User: What chemical problem does this site pose? The target is a transcriptional regulator from Xanthomonadaceae, possibly a single domain of it, and the binder is a nanobody.

Target: MVLTIGINMVFTIPMNPVEHAIEILGSAAALARACHQKPQAITRWRRSGRVPAHHAAAIESATGGTVSRHALRPDVFGAASDTQEVA

Starting nanobody: QVQLVETGGGLVQAGGSLRLSCAASGRSLSTYLVAWFRQAPGTEREFVALINTDGRTGYADSVKGRFVISRDNDKNMAYLQMNSLKSEDTAIYYCGALDVRSRYGIPSYGSRRYWGQGTQVTVSS

Backbone model:
């Protein structure tokens, strides 16, 4: 949760990489299908913000690279690239 | 903000092909991830395909090998080429644009997915 001082609104909390993947794919069910998992597995991942490392590549592929394996499991694949590319 | 209009829907026989277009105005699509979703009556909206700002793509398993998403940033357009159509592909198809410039853990103001009005695709046997 983020409280924004000076613009009188509470804005969205910073999105963990699992929530970002769900937003991109449109639903937790879509993420589960991309990983060949039941929707119930996604509930655990949403809470922790992490996925089993063997699913990270599938999620990266399904999101067109927007959610990288490095963001999902930096402990296994190293830290995500933090550079924001500006066209 | 960006406005999106889908065109190219229609009635097509199973096994046929159709090309959907998503025309954007108001802002350039170049900084947006573009995705196609579809919805059949009585179902939830279903992810179909996406194309990132750098051209990388993702597809739902149900359409892999049959559908190809593309974009033309100079024309502010995205496209969905649908081949080998099946009756199960019958739905209203929506394009959406998502601003993906935000990093994880950084709040993003005004960044939401924009939707078009949809275009009907009907696949007959």

Model: The site mixes helices and loops, placing hydrophobic side chains beside polar groups. A binder has to cover the former while giving the latter partners to replace the water they lose. Every structure here, and every verdict on whether an edit helps, harms or leaves binding alone, is computed rather than measured. Numbering runs sequentially along each chain, without an antibody scheme.

User: How does L50→I affect the nanobody's recognition of the target?

Model: Predicted recognition suffers greatly. L50, in CDR2, rests against target T63, while the isoleucine candidate has no reliable placement. Isoleucine is the same size but branches closer to the backbone, so shape may matter here. The starting design remains the running best.

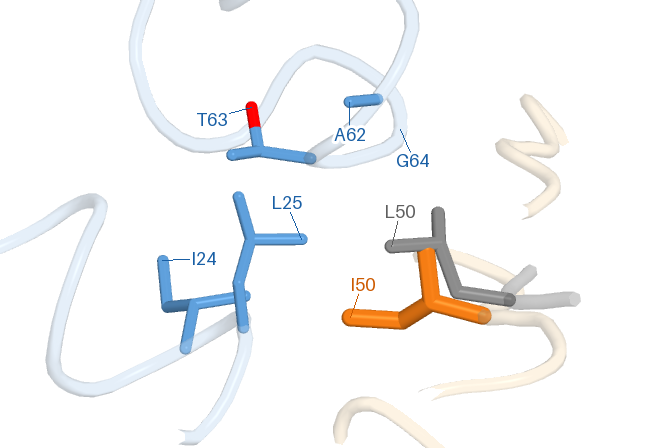
L50→I near target I24, L25 and T63, with the old side chain gray, the new one orange and target residues blue. In every panel, a dashed line is a polar contact in that particular model; the text follows the consensus of the predictions, so the two can differ.

User: If L33→Y is adopted, is it worth keeping?

Model: No, modelled binding declines sharply. L33, in CDR1, only grazes target I24, T63 and T66, and with tyrosine the binding arrangement becomes uncertain. Light contact may not mean there is room for a ring. L33 stays.

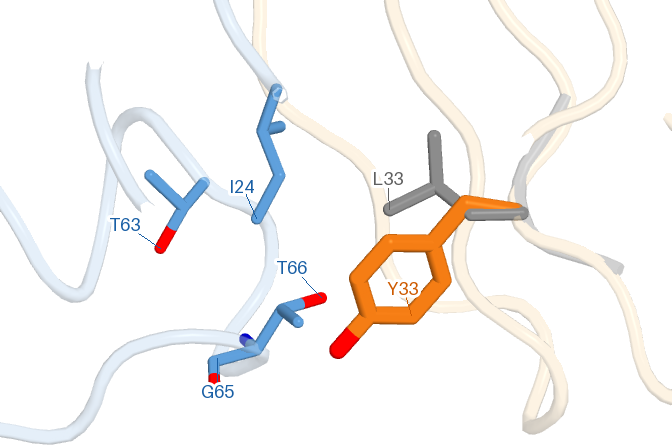
L33→Y beside target I24, T63 and T66.

User: After L50→A, how well does the nanobody bind?

Model: Much less well, the prediction suggests. Alanine removes most of the side chain that meets target T63, and no dependable complex emerges. A methyl group is probably too short to fill that space, and leucine is retained.

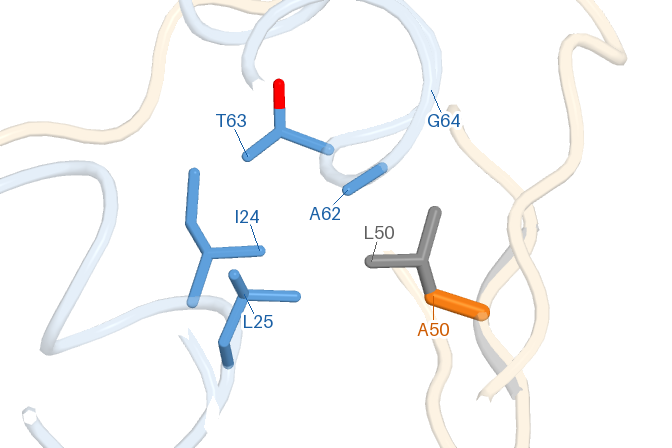
L50→A with target L25, A62 and T63.

User: Imagine a candidate differing from the running best only by G58→N. How does its affinity compare?

Model: Its predicted affinity is higher. G58, in CDR2, just brushes target S61 and A62. Asparagine lies against target A62 and hydrogen-bonds to its backbone, and the nanobody shifts position. The amide plausibly supplies a polar partner that glycine, lacking a side chain, cannot. This candidate becomes the running best.

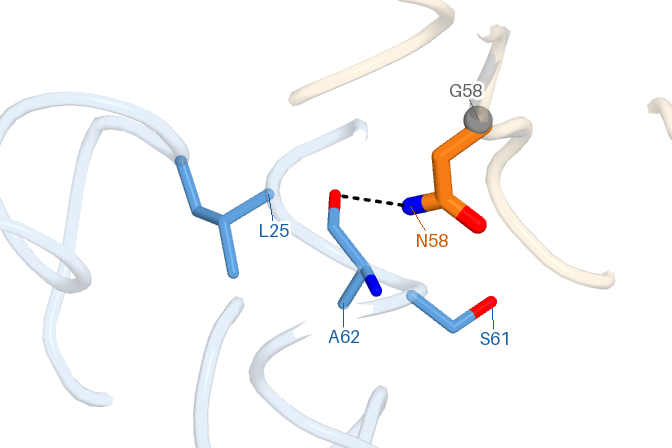
G58→N beside target S61 and A62.

User: If the running best acquires R56→K, which way does binding move?

Model: Downward, by prediction. R56, in CDR2, lies across target G64 and G65, whereas lysine keeps only the G64 contact. The pose shifts and binder Y109 meets target V10, without making up the difference. Charge is preserved, so arginine's broad, flat end may cover this glycine pair better in this setting. The edit is set aside.

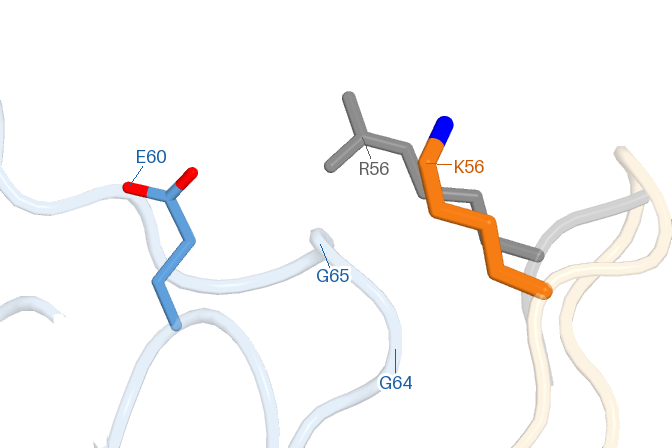
R56→K near target E60, G64 and G65.

User: Can you explain the effect of L50→F on recognition?

Model: Computed recognition suffers badly. Leucine's contact with target T63 gives way to an unresolved complex. Phenylalanine is also hydrophobic, but its rigid ring may not fit the same space. The running best keeps L50.

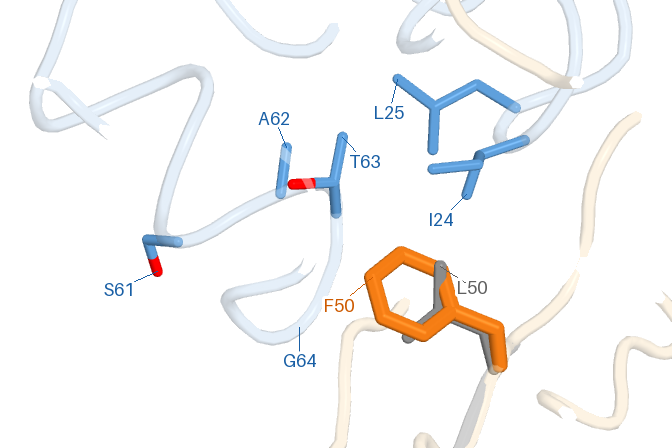
L50→F among target L25, A62 and T63.

User: Would S111→A be worth adopting for binding?

Model: No, expected binding declines. In CDR3, both serine and alanine only skim target E23, although the nanobody repositions. The edit removes a hydroxyl, but the contacts do not explain the loss. S111 stays.

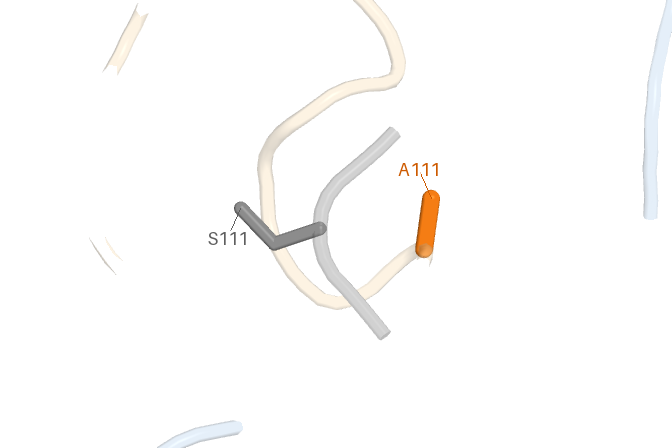
S111→A, with no target residue close enough to be drawn.

User: How well does the nanobody bind after R113→V?

Model: Far less well, as modelled. R113, in CDR3, hydrogen-bonds to the backbone of target E23 and I24 and leans on I24. The valine candidate cannot be placed with confidence. Its short, nonpolar side chain lacks arginine's reach and hydrogen-bond donors, a likely reason for the drop. Arginine is kept.

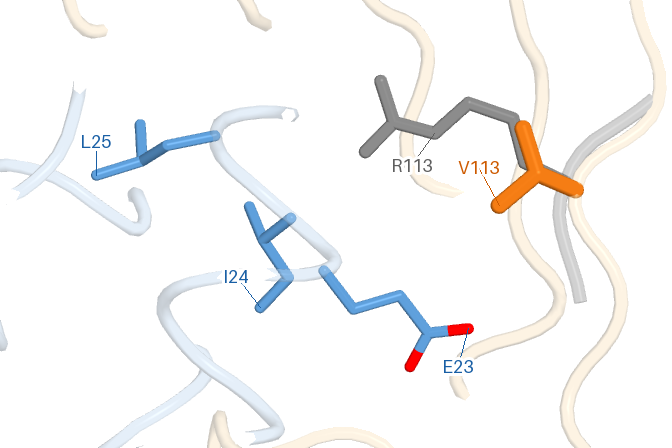
R113→V beside target E23, I24 and L25.

User: Picture the running best with only L33→F changed. How does affinity compare?

Model: Predicted affinity is much lower. Leucine's glancing contacts with target I24, T63 and T66 give way to no clear arrangement. Since phenylalanine and tyrosine both fare poorly, ring bulk is a likelier problem than tyrosine's hydroxyl. L33 remains.

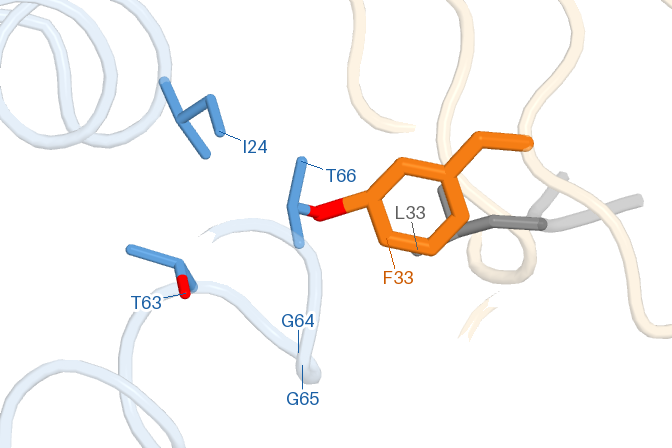
L33→F near target I24, T63 and T66.

User: Suppose the running best, now carrying N58, acquires L50→I. Where does binding go?

Model: Steeply downward in the prediction. Leucine still meets target T63, and isoleucine again leaves the complex uncertain. The added hydrogen bond from binder N58 apparently cannot compensate for the altered branching, so the edit is dropped.

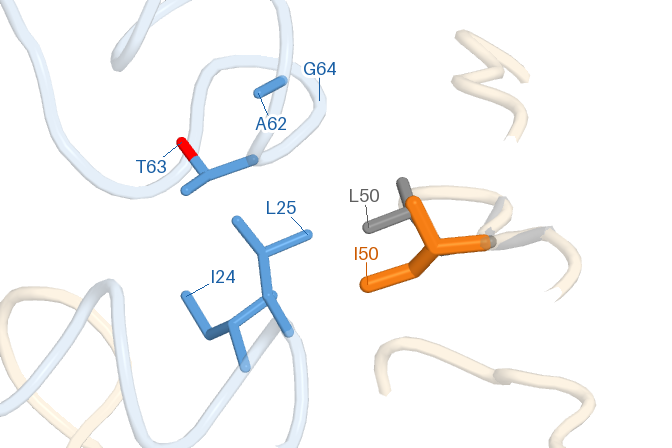
L50→I with target A62, T63 and G64.

User: What do N52→D, Y104→L and G110→E together do to recognition?

Model: Modelled recognition suffers severely, with no trustworthy pose. N52, in CDR2, hydrogen-bonds to target T66 and the G64 backbone. In CDR3, Y104 covers target M15, N16, P17, H20 and A71 and hydrogen-bonds to H20, while binder G110 has no lasting contact. Losing the amide donor or the broad ring could be costly, but no edit can be singled out. None is kept.

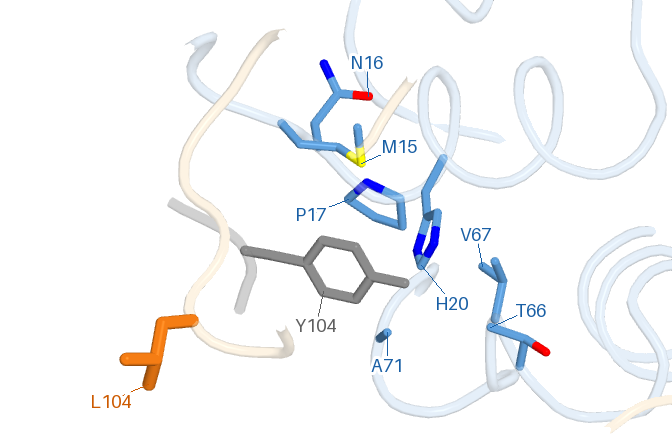
Y104→L among target M15, N16, P17, H20 and A71.

User: If R113→M is adopted, does it earn its place?

Model: No, computed binding declines. Arginine's hydrogen bonds to the target E23 and I24 backbone are replaced by one from methionine's own backbone to E23. The pose shifts, binder L98 loses target E23, and binder Y104 loses target N16 and P17. Methionine's length may explain why it costs less than valine, but its side chain cannot donate hydrogen bonds. R113 stays.

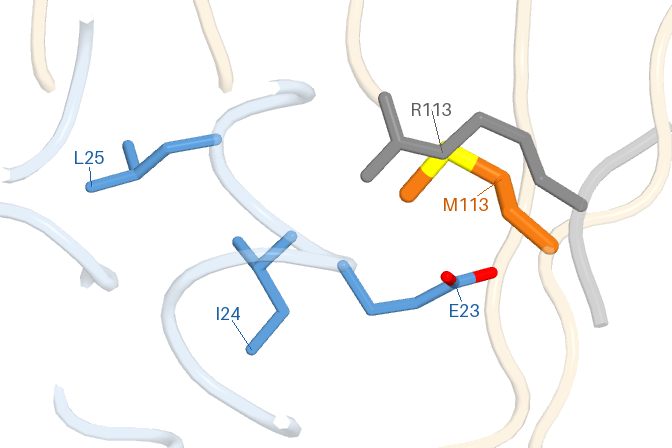
R113→M beside target E23, I24 and L25.

User: After I106→E, how well does it bind?

Model: Better than before, according to the prediction. Neither residue at this CDR3 position holds a steady target contact, though the pose shifts. Glutamate might suit an exposed loop better than isoleucine, but the contacts leave the gain unexplained. E106 joins N58 in the running best.

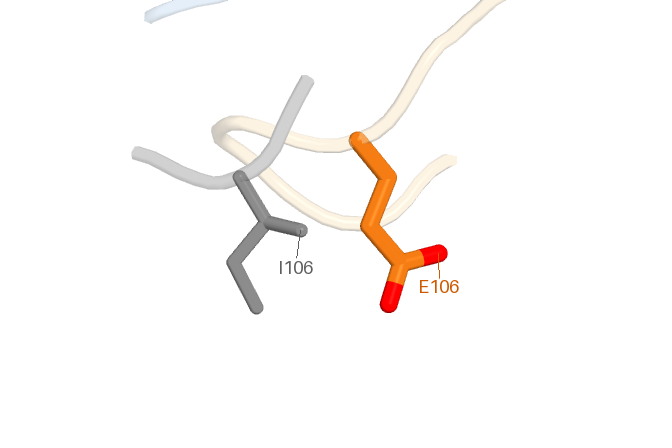
I106→E, with no target residue near enough to be drawn.

User: Imagine adding L50→F, V100→T and G110→N. How does affinity compare?

Model: Expected affinity is far lower, and the complex is unresolved. Beforehand, binder L50 meets target T63, V100 in CDR3 meets target T66, and binder G110 makes no stable contact. L50→F is damaging alone in an earlier candidate and could suffice here, leaving the other two edits unjudged. All are dropped.

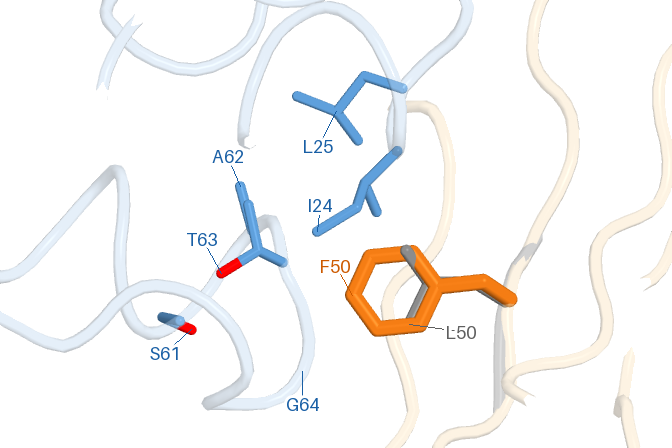
L50→F near target I24, L25 and T63.

User: If the running best acquires T53→S, R56→K and G110→P, which way does binding move?

Model: Upward, as predicted. Positions 53 in CDR2 and 110 in CDR3 have no steady target contact before or after. Lysine still touches target G64 but gives up arginine's hydrogen bond to that backbone and its contact with target G65. Elsewhere, binder V100 gains target I24, binder S108 meets target M15, and binder S111 hydrogen-bonds to target E23.

Proline may stiffen CDR3 in a useful shape, though no candidate isolates it. R56→K is unfavorable alone in an earlier candidate, so either its context matters or its companions outweigh it. All three enter the running best.

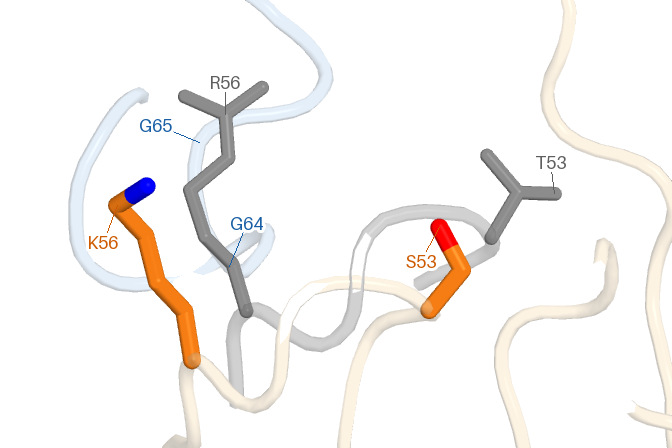
R56→K and T53→S with target G64 and G65.

User: Help me understand how S102→V, Y104→S and R113→M affect recognition.

Model: Predicted recognition suffers heavily, with no credible placement. In CDR3, S102 grazes target H20, Y104 spreads over the target patch around P17 and H20, and R113 bonds to the target E23 and I24 backbone. Serine probably cannot replace tyrosine's surface, and methionine at 113 is already unfavorable alone, but each edit's share is unknown. The running best stands.

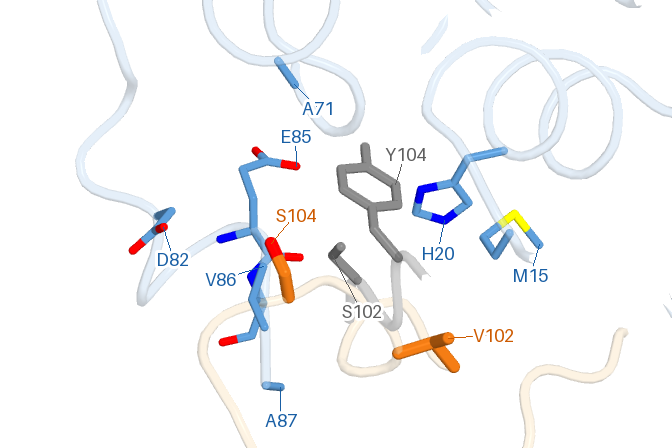
Y104→S and S102→V near target M15, H20 and A71.

User: Are N58→Q, L98→A and P107→G worth keeping as a set?

Model: No, modelled binding falls sharply and the pose becomes uncertain. Binder N58 bonds to the target A62 backbone. In CDR3, L98 sits against target E23 and I24, and P107 brushes target T12 and I13. A longer amide, a smaller hydrophobic side chain or a looser loop could each contribute. None carries forward.

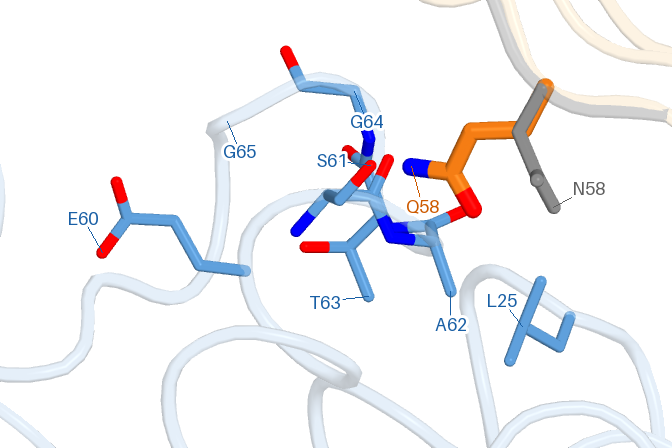
N58→Q beside target S61, A62 and T63.

User: How well does it bind after L50→W?

Model: Much less well, computationally. Leucine's fit against target T63 gives way to no reliable complex. Tryptophan is probably too bulky, and with smaller, differently branched and aromatic replacements all faring badly, the position appears to select leucine's shape. L50 stays.

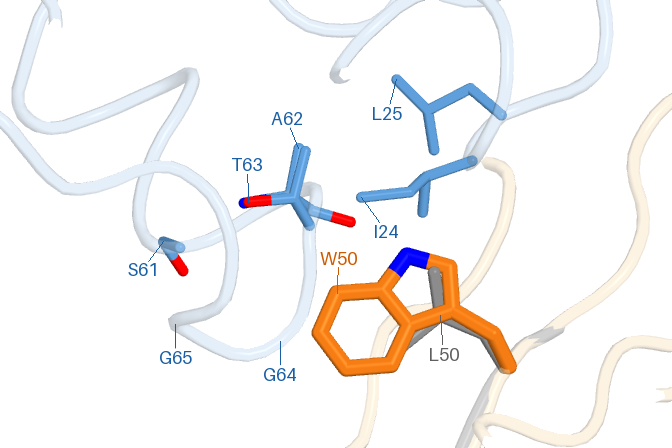
L50→W among target I24, L25, A62 and T63.

User: Imagine a candidate differing by N58→G, S102→G and E106→Y. How does its affinity compare?

Model: Predicted affinity is far lower. Binder G58 loses the hydrogen bond to target A62, and binder G102 loses a light touch on target H20. Binder E106, which by now pairs backbone to backbone with target M15, becomes a tyrosine resting on target P14 instead. Binder Y104 also loses target M15, N16 and P17.

A new hydrogen bond from binder D61 to target H36 and packing of binder S111 against target E23 do not compensate. Undoing N58 probably contributes, though the edits are not separated. All are discarded.

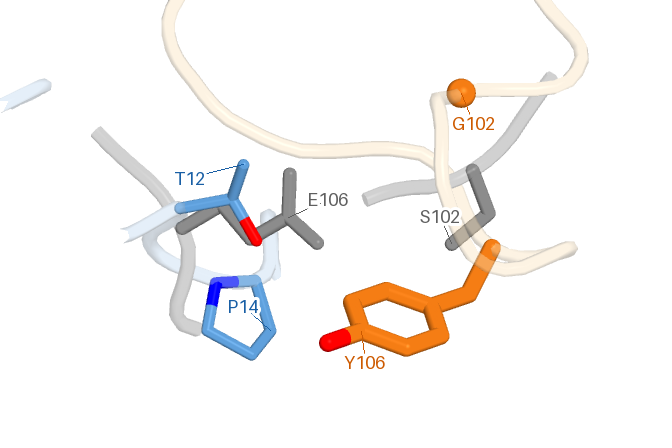
E106→Y and S102→G with target T12 and P14.

User: Which design is best overall, and what does this target want from a binder?

Model: The best carries T53→S, R56→K, G58→N, I106→E and G110→P. It is predicted to bind far better than the start, with a confidently modelled interface.

Final nanobody: QVQLVETGGGLVQAGGSLRLSCAASGRSLSTYLVAWFRQAPGTEREFVALINSDGKTNYADSVKGRFVISRDNDKNMAYLQMNSLKSEDTAIYYCGALDVRSRYGEPSYPSRRYWGQGTQVTVSS

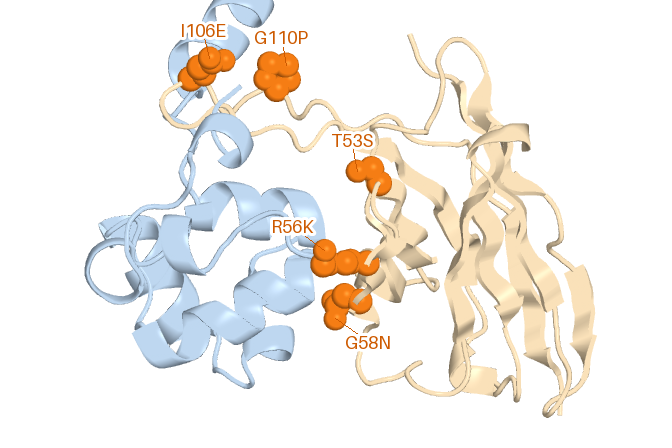
The final complex, with the target pale blue, the binder pale orange and side chains that differ from the start as orange spheres.

The predictions favor a closely fitted hydrophobic center: binder L50 on target T63, binder L33, L98 and V100 around target I24, and framework F37 and F47 on target L25. Evidence is strongest for leucine at 50 and 33, while the two phenylalanines go untested.

Around that center, they favor hydrogen-bond donors that reach the target's backbone: binder N58 to target A62, binder R113 to target E23 and I24, and binder N52 to target G64. In CDR3, Y104 lays an aromatic ring across the target patch around H20, S111 offers a hydroxyl to target E23, and the backbones of binder G105, E106 and S108 pair with target M15 or I13. The case for N52, L98, V100 and Y104 rests on contacts and grouped edits only.

The predictions disfavor aromatic rings at binder 33 and 50, shrinking or rebranching L50, and nonpolar replacements for S111 or R113. They favor keeping that center and its polar partners intact, with asparagine at 58 and glutamate rather than isoleucine at 106.